Target, a Bet v I/Major latex protein domain-containing protein from Orchidaceae (possibly a single domain of it): MIKGFLYHELEADVPADDLWEVYGTIRLAKVVMELIPHVILKVEVEEGDGGVGTIIRTSYPPESSGPKYSKQKFVKVDNEKHVKEIQVIEGGLIGLGFSSYLIHFEIIEKEKSISIIKSSILYELKDDHIDVISLASIVPSVHVANSVVKHIKESKI

Starting design, a 65-residue minibinder: MTKEEREGLKKLKEVKEFLDSGKPASLEEIREKARELDEAYIKLAEENEESLKVYYRFVDYLLSR

The two are predicted to dock like this:
């Protein structure tokens, strides 16, 4: 079993509570679908309302060479600490040799109108699949963070 | 093309050549190449979303191998 950890911090000039309204609910999935449509075809809530146990199904464009869908489960939603954990439970990278793929977000208030978005990934990979390690990337999480910040700023005009 | 875009493409080519070489590679060598690619594209993800299309196209190449 091979384990890996990826991490990034983004400082943003938006209030932490505004970020958490997106990251801490099902709004995150909807914002991602609206703002990154060339990578994601559709996002659907299969179960739950944004709390722990919520299951999201993500569909990818049919012209993509990879998996056609993935399912993510919200396994931690801590509204006091602004921490959210999302486990890929089916499809996506799990079908390609990853035995675990956990996405972790934390929103930290630095100042009243300045926040830090911490994004990390903890993954586990089967020993005979080291060739797919480069598919584990923090870049999409950084893309999401920038998209959420833009979304919040545009809605405040 | 910006300097960051050129550096990202250079790193992408390096990683592609490394993977396509047919030479045995250790876990640490593959992990280092993946990290180098991520570092090159993190900056672009913070500044210029259009440049990420190249990165996502490379991801599709990896999935097709």
């Amino acid at each position: 079993m091979i384990k890996g950890f990826l991490y990034h911090e983004l400082e943003a000039d938006v209030p932490a509570d505004d970020l958490w309204e997106v990251y801490g609910t099902i709004r995150l999935a909807k914002v991602v679908m609206e703002l990154i449509p060339h990578v994601i075809l559709k996002v659907e809530v299969e179960e739950g309302d944004g709390g722990v146990g919520t299951i999201i199904r993500t569909s990818y464009p049919p012209e993509s060479s990879g998996p056609k869908y993935s399912k993510q489960k919200f396994v931690k939603v801590d509204n006091e600490k602004h921490v959210k954990e999302i486990q890929v439970i089916e499809g996506g990278l799990i079908g390609l040799g990853f035995s675990s793929y956990l996405i972790h977000f934390e929103i930290i208030e630095k100042e009243k109108s300045i926040s830090i978005i911490k994004s990390s990934i903890l993954y586990e990979l089967k020993d005979d699949h080291i060739d797919v390690i480069s598919l584990a990337s923090i870049v999409p999480s950084v893309h999401v963070a920038n998209s959420v910040v833009k979304h919040i700023k545009e809605s405040k005009i | 093309m910006t300097k960051e875009e050129r550096e990202g493409l250079k790193k992408l080519k390096e990683v592609k050549e490394f993977l396509d070489s047919g030479k045995p590679a250790s876990l640490e060598e593959i992990r280092e190449k993946a990290r180098e690619l991520d570092e090159a594209y993190i900056k672009l993800a913070e500044e210029n979303e259009e440049s990420l299309k190249v990165y996502y196209r490379f991801v599709d190449y990896l999935l097709s191998r």

The site centers on target residues 130 to 146, a stretch of helix and loop that presents nonpolar side chains alongside Ser137 and His143. It is flanked by target strand residues Ile2, Lys3 and His8, and by the target segments around Ile36 and Ser65. The binder covers it with helices 2 and 3. All structures and binding effects here are computed predictions, and none has been measured. Each step modifies the template, the best design up to that point.

## Step 1: Positions 19, 62 and 64

The substitutions are Leu19Tyr, Leu62Ile and Ser64Asp. In helix 3, binder Leu62 rests on target Ser134 and Leu135 and binder Ser64 grazes target Ser65; Leu19, in helix 1, only brushes target Ser134. If the binder undergoes these changes, its complex is predicted to form far less readily, so the template stays. No reliable binding geometry emerges. Branching near the backbone at 62 may fit poorly, but the effects cannot be separated.

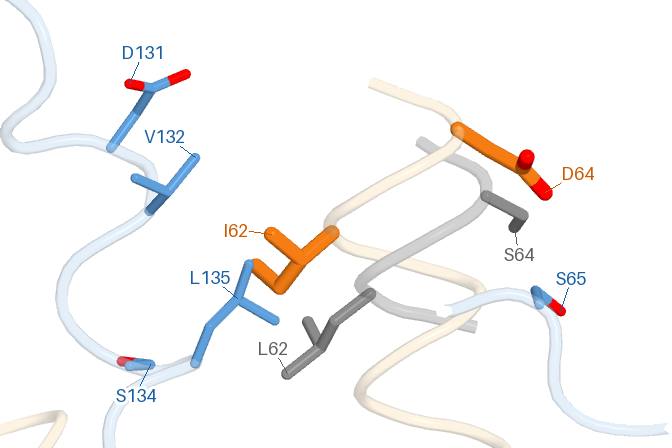
Leu62Ile and Ser64Asp near target Ser65, Ser134 and Leu135, with old side chains gray, new ones orange and target residues blue. Throughout, dashed lines are the polar contacts of just the one model drawn; the discussion ignores those that don't recur across predictions.

## Step 2: Positions 30, 31 and 52

This step combines Ile30Pro, Arg31Asp and Leu52Asp. In helix 2, Ile30 contacts target Ile130 and Ile133, and Arg31 hydrogen-bonds to the backbone of target Lys3; Leu52, in helix 3, meets target His143. Carrying these substitutions, the binder is predicted to be much weaker than the template, and they are dropped. Its placement becomes uncertain. Proline may disrupt helix 2, and aspartate can reproduce neither arginine's hydrogen-bond donation nor leucine's nonpolar surface.

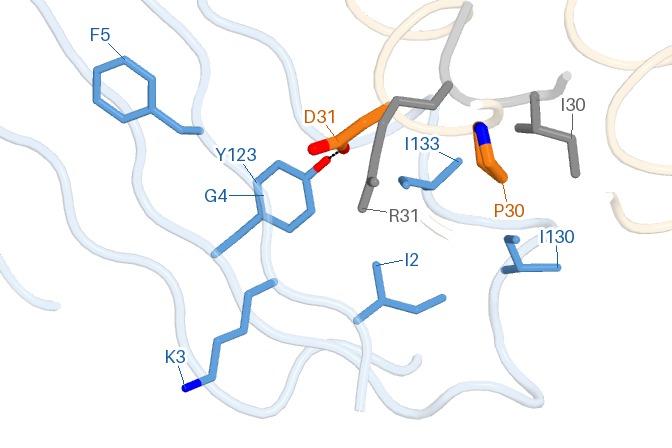
Arg31Asp and Ile30Pro near target Lys3, Ile130 and Ile133.

## Step 3: Positions 27, 30 and 62

Leu27Ala, Ile30Phe and Leu62Ser alter aliphatic binder residues. Leu27 lies against target Ile2 and Ile130, Ile30 against target Ile130 and Ile133, and Leu62 against target Ser134 and Leu135. The combination is likely to be highly detrimental to predicted binding and is not kept. No dependable complex is obtained. Alanine and serine presumably leave nonpolar surface uncovered, while phenylalanine may crowd its neighbors.

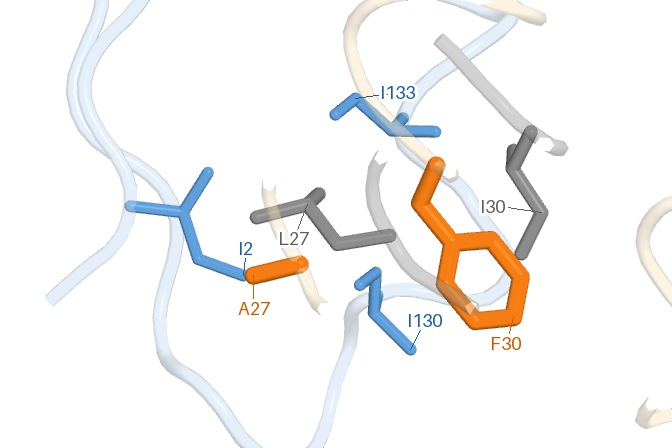
Ile30Phe and Leu27Ala beside target Ile2, Ile130 and Ile133.

## Step 4: Positions 45, 62 and 63

The substitutions are Ala45Gly, Leu62Met and Leu63Lys. Ala45, late in helix 2, touches target Val142 and makes a backbone hydrogen bond to target Asn146. Binder Leu62 and Leu63 share target Leu135, with Leu63 also reaching target Ser65 and Gly66. Engineered into the template, the changes greatly loosen modelled binding and are discarded. The binder has no well-defined position. Glycine may destabilize the helix, and lysine brings charge to a largely nonpolar contact.

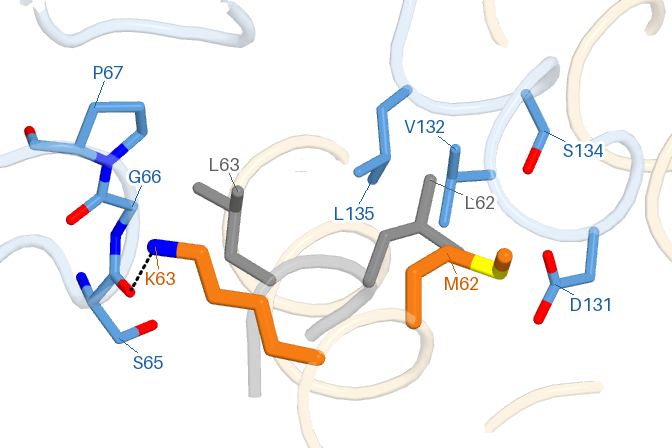
Leu63Lys and Leu62Met near target Ser65, Gly66, Ser134 and Leu135.

## Step 5: Positions 42, 55 and 59

This step introduces Ile42Thr, Tyr55Asn and Val59Phe. Binder Ile42 contacts target His8 and Ile138, Tyr55 hydrogen-bonds to target Ser137 and covers target Val139, and Val59 just reaches target Leu135. The variant is predicted to engage the target far less strongly than the template, which stands. The new contacts cannot be assigned reliably. Smaller polar residues at 42 and 55 plausibly strip cover from the nonpolar center of the site.

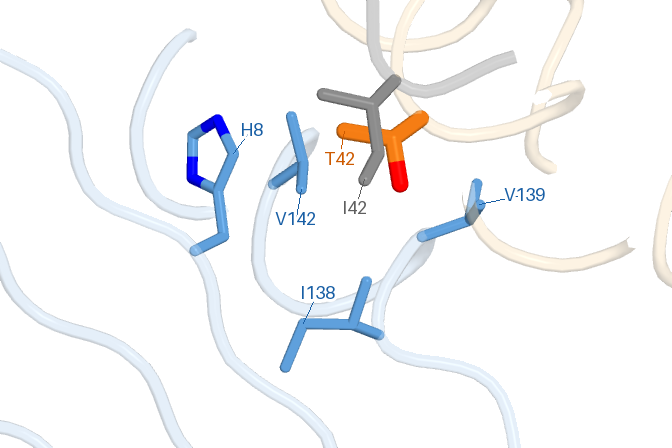
Ile42Thr near target His8, Ile138, Val139 and Val142.

## Step 6: Position 64

Ser64Lys lengthens a side chain at the end of helix 3, where the serine makes only glancing contact with target Ser65. Against the template, the variant loses heavily on predicted affinity and is set aside. Lys64 now leans on target Ser65, and binder Tyr55 sits closer to target Ser137. However, binder Asp60 loses its hydrogen bond to target Ser64, and binder Ala45 leaves target Val142. A long, charged side chain may shift the helix, although these changes do not clearly explain so large a penalty.

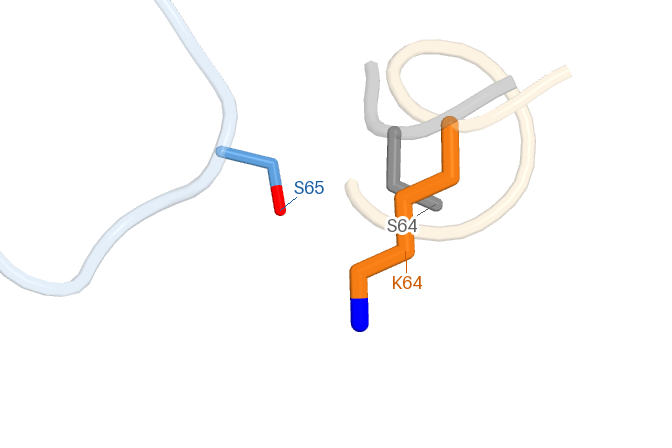
Ser64Lys beside target Ser65.

## Step 7: Position 49

Glu49Pro changes a residue at the start of helix 3 that lies against target His143. If the binder undergoes this substitution, its complex is expected to form more readily, and the variant becomes the template. Pro49 keeps the histidine contact, while binder Ala45 loses its backbone hydrogen bond to target Asn146. The contacts therefore do not explain the gain. Proline is well accommodated in the first turn of a helix and may help fix the backbone there.

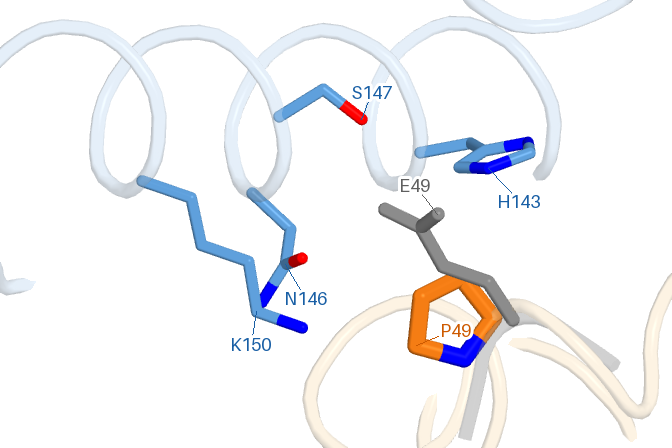
Glu49Pro near target His143, Asn146, Ser147 and Lys150.

## Step 8: Positions 25 and 26

Ala25Lys and Ser26Thr fall in the binder loop before helix 2, where both original residues only skim target Ile130. Carrying the pair, the binder is predicted to be stronger than the template, and both substitutions go forward. The new residues remain peripheral, and binder Ala34 loses contact with target Ser134. No added contact accounts for the result; an effect on the loop or the start of helix 2 is possible.

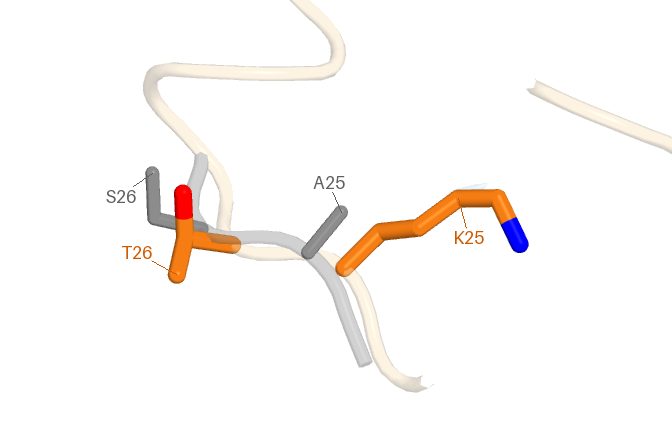
Ala25Lys and Ser26Thr, with no target residue near enough to be drawn.

## Step 9: Positions 12, 41 and 52

The substitutions are Leu12Val, Tyr41Phe and Leu52Ile. Leu12, in helix 1, has no persistent target contact; Tyr41, in helix 2, covers target Val139; and Leu52 meets target His143. Together they are likely to benefit predicted binding, and all three enter the template.

Val12 stays out of the interface and Phe41 still covers target Val139, while Ile52 reaches target Leu35 and Ile36 as well as His143. Binder Ile42 takes over target Val142 from Ala45, binder Ala34 regains target Ser134, and binder Glu46 loses its hydrogen bond to target His8. Broader nonpolar contact at 52 is a plausible source of the gain, though no substitution is isolated.

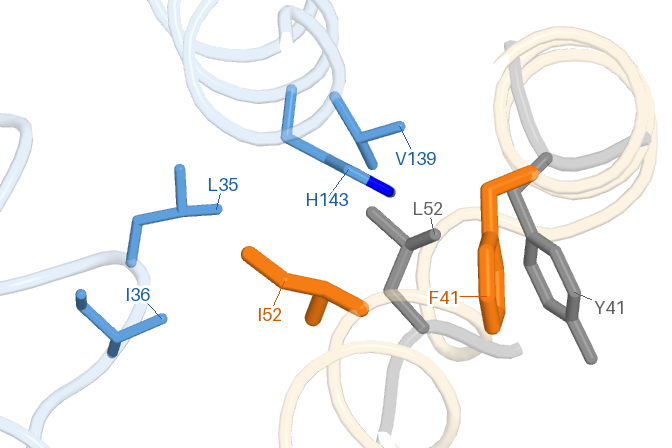
Leu52Ile and Tyr41Phe near target Leu35, Ile36, Val139 and His143.

## Step 10: Position 52

Ile52Ser replaces the binder side chain that spans target Leu35, Ile36 and His143. Engineered into the template, it loosens modelled binding, so isoleucine is retained. Ser52 touches only the histidine. Binder Ile42 also parts from target His8 and Val142, while binder Arg31 and Ala34 settle against target Ile133. Serine is probably too small and polar to cover the target's leucine and isoleucine.

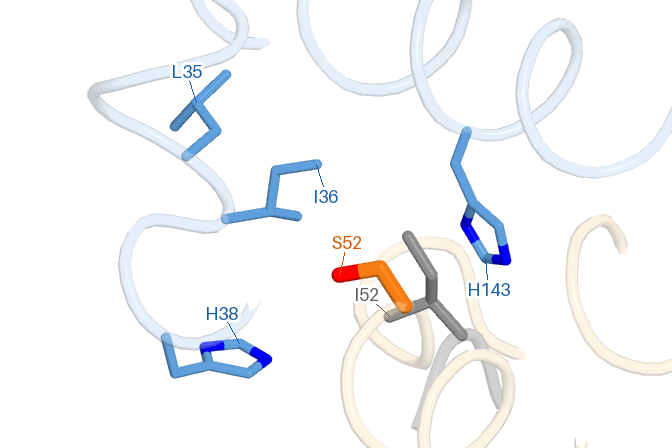
Ile52Ser near target Leu35, Ile36, His38 and His143.

## Step 11: Positions 38, 52 and 56

Asp38Glu, Ile52Phe and Tyr56Trp each enlarge a binder side chain. Asp38, in helix 2, hydrogen-bonds to target Ser137 and the backbone of target Ile138. Ile52 contacts target Leu35, Ile36 and His143, and neighboring Tyr56 contacts target Ile36 and Val39. The variant is computed to engage the target less strongly than the template and is not adopted.

Glu38 preserves the hydrogen bonds. Phe52 exchanges target Leu35 for Pro140, Trp56 keeps only target Val39, and binder Ile42 loses target His8 and Val142. The extra bulk may displace the helices, which a restored hydrogen bond from binder Glu46 to target His8 apparently does not offset.

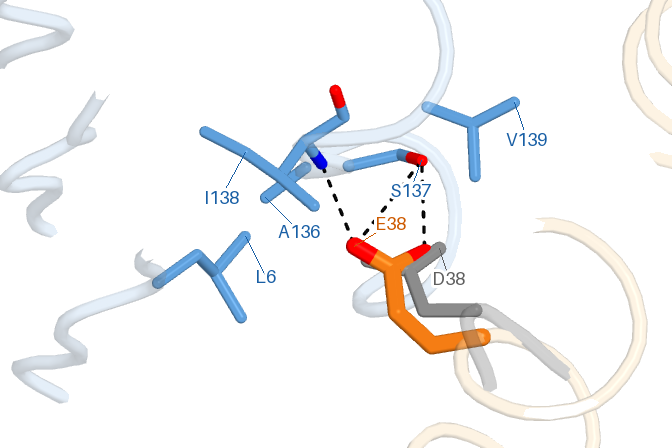
Asp38Glu near target Ser137, Ile138 and Val139.

## Step 12: Positions 42, 52 and 62

This step combines Ile42Val, Ile52Thr and Leu62Phe. Binder Ile42 touches target His8, Ile138 and Val142; Ile52 touches target Leu35, Ile36 and His143; and Leu62 touches target Ser134 and Leu135. Against the template, the variant loses by a wide margin on predicted affinity and is dropped. Val42 retains only target Val142, Thr52 retains only target His143, and Phe62 trades target Ser134 for Val132. The shorter side chains likely leave gaps, despite hydrogen bonds regained by binder Ala45 and Glu46.

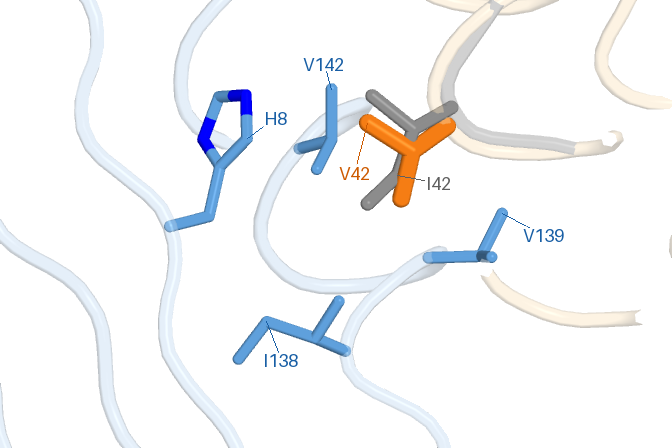
Ile42Val near target His8, Ile138 and Val142.

## Step 13: Position 31

Arg31Gln alters the helix 2 residue that hydrogen-bonds to the backbone of target Lys3. If the binder undergoes this substitution, its complex is predicted to form less readily, and arginine stays. Gln31 lies against target Ile133 and no longer makes the bond. With no other contact changing, the likely cause is that the shorter, neutral side chain cannot hold the target strand.

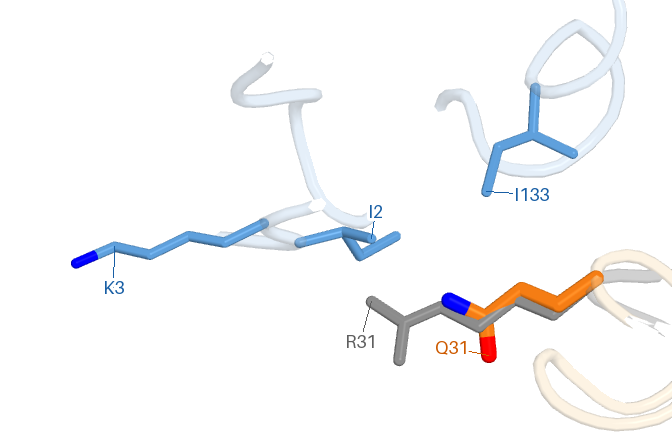
Arg31Gln near target Ile2, Lys3 and Ile133.

## Step 14: Position 52

Ile52Thr on its own puts a smaller, polar, still branched side chain where isoleucine meets target Leu35, Ile36 and His143. Carrying it, the binder is expected to be much weaker than the template, which is unchanged. Thr52 keeps target Ile36 and His143 and even hydrogen-bonds to the histidine, but loses target Leu35. Binder Ile42 leaves target Val142, and binder Leu62 leaves target Ser134. Nonpolar surface appears to matter more here than a hydrogen bond, though the contacts do not explain why threonine fares worse than serine.

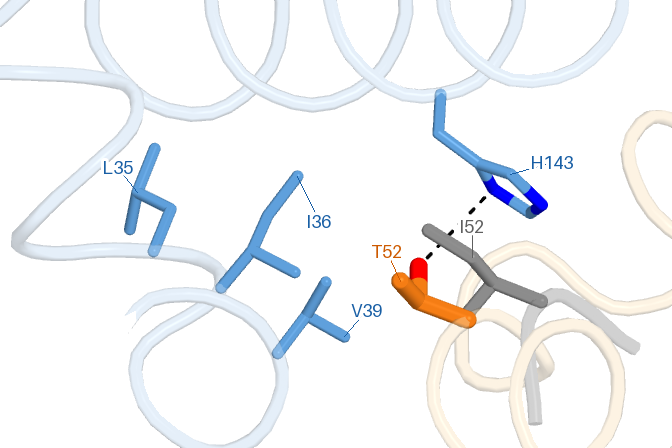
Ile52Thr near target Leu35, Ile36, Val39 and His143.

## Step 15: Positions 42, 56 and 62

The substitutions are Ile42Phe, Tyr56Gln and Leu62Val. Binder Ile42 sits among target His8, Ile138 and Val142, Tyr56 covers target Ile36 and Val39, and Leu62 meets target Ser134 and Leu135. The set is likely to be severely detrimental to modelled binding and is not carried forward. No trustworthy arrangement of the complex results. Phenylalanine may overfill its space, while glutamine and valine offer less nonpolar surface than the residues they replace.

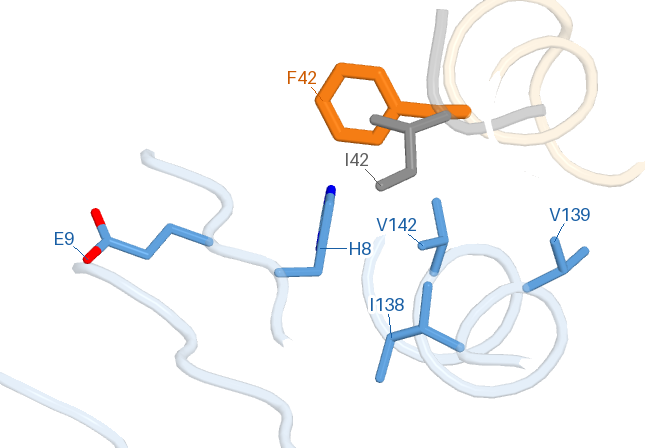
Ile42Phe near target His8, Glu9, Ile138 and Val142.

## Step 16: Positions 37, 49 and 55

This step makes Leu37Tyr, Pro49Glu and Tyr55Ser. In the template, Leu37 and Pro49 only graze target Ser134 and His143, respectively. Tyr55 hydrogen-bonds to target Ser137 and lies across target Val139 and Pro140. Engineered into the template, the changes sharply loosen predicted binding and are discarded. The binder's position is unresolved. Reverting position 49 undoes the favorable substitution of step 7, and removing the ring at 55 probably adds to the cost.

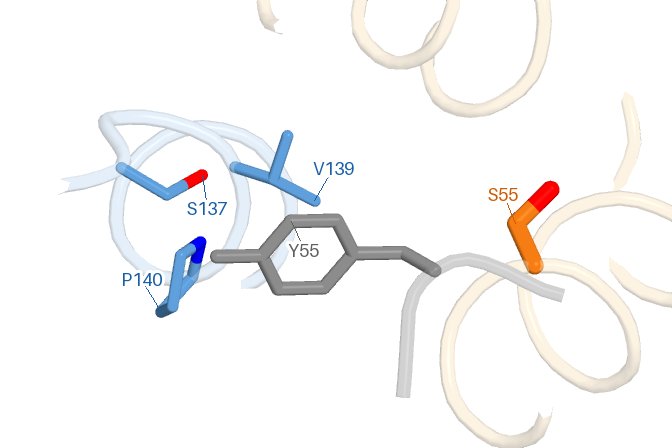
Tyr55Ser near target Ser137, Val139 and Pro140.

## Step 17: Positions 52 and 55

Ile52Leu and Tyr55Phe are conservative changes in helix 3. Ile52 contacts target Leu35, Ile36 and His143, and the Tyr55 hydroxyl hydrogen-bonds to target Ser137. The variant is predicted to engage the target less strongly than the template and is not kept. Phe55 preserves the ring contacts but cannot form the bond. Leu52 keeps target His143 and turns toward target Val139, abandoning Leu35 and Ile36. Either loss could be responsible.

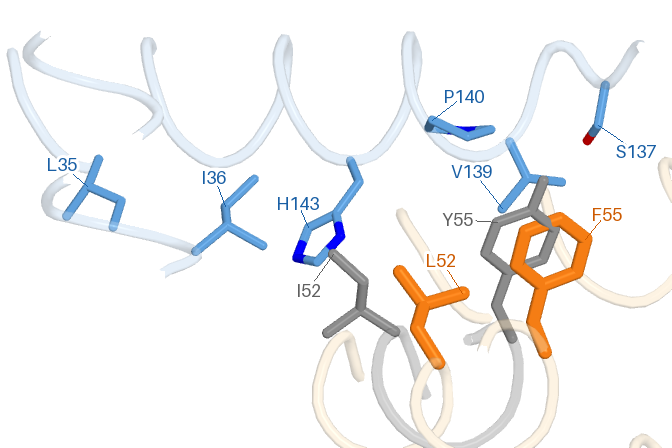
Tyr55Phe and Ile52Leu near target Leu35, Ile36, Ser137, Val139 and His143.

## Step 18: Positions 52 and 60

Ile52Leu is paired with Asp60Pro. Binder Ile52 bridges target Leu35, Ile36 and His143, while Asp60, well inside helix 3, now only brushes target Ser65. Against the template, the variant loses badly on predicted affinity, and the template stands. Leu52 touches target Val142 and His143 but again misses Leu35 and Ile36. Pro60 stays peripheral, binder Ile42 loses target Ile138, and binder Leu62 loses target Ser134. Unlike proline at 49, proline here interrupts an established helix, which may compound the change at 52.

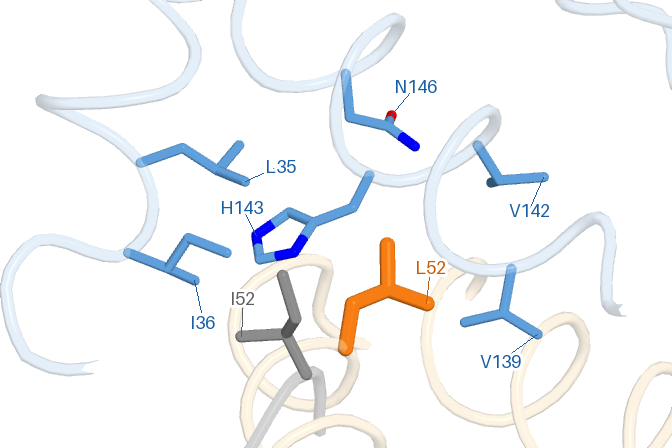
Ile52Leu near target Leu35, Ile36, Val142 and His143.

## The final design

The best design is the template from step 9, carrying Leu12Val, Ala25Lys, Ser26Thr, Tyr41Phe, Glu49Pro and Leu52Ile. It is predicted to bind far better than the starting design, with a confidently modelled interface.

Final sequence: MTKEEREGLKKVKEVKEFLDSGKPKTLEEIREKARELDEAFIKLAEENPESIKVYYRFVDYLLSR

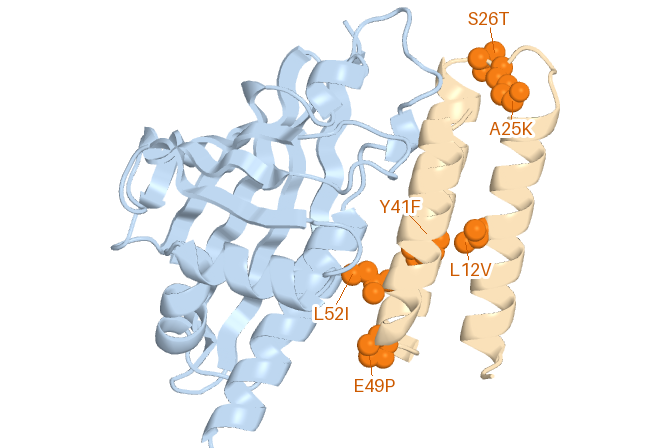
The whole final complex, with the target pale blue, the binder pale orange and side chains that differ from the start as orange spheres.

## What the target wants from a binder

The predictions favor closely fitted nonpolar side chains along helices 2 and 3. The clearest case is binder Ile52, against target Leu35, Ile36 and His143: serine and threonine each weaken predicted binding alone, and no later variant with leucine or phenylalanine there matches it. Binder Leu27 and Ile30 cover target Ile130 and its surroundings, Ile42 fits among target His8, Ile138 and Val142, and Leu62 and Leu63 cover target Leu135. Rings at binder positions 41, 55 and 56 lie over target Val139, Pro140, Ile36 and Val39. These other positions are changed only in combination, so their individual requirements are less certain.

The favored polar contacts are binder Arg31 to the backbone of target Lys3, Asp38 to target Ser137 and the Ile138 backbone, and Tyr55 to target Ser137; only the first is tested in isolation. The predictions also favor proline at the start of helix 3 and the Lys25 and Thr26 pair in the binder loop. They disfavor lysine at binder position 64, and combinations that put proline within a helix, make the nonpolar contacts smaller or more polar, or crowd them with larger rings.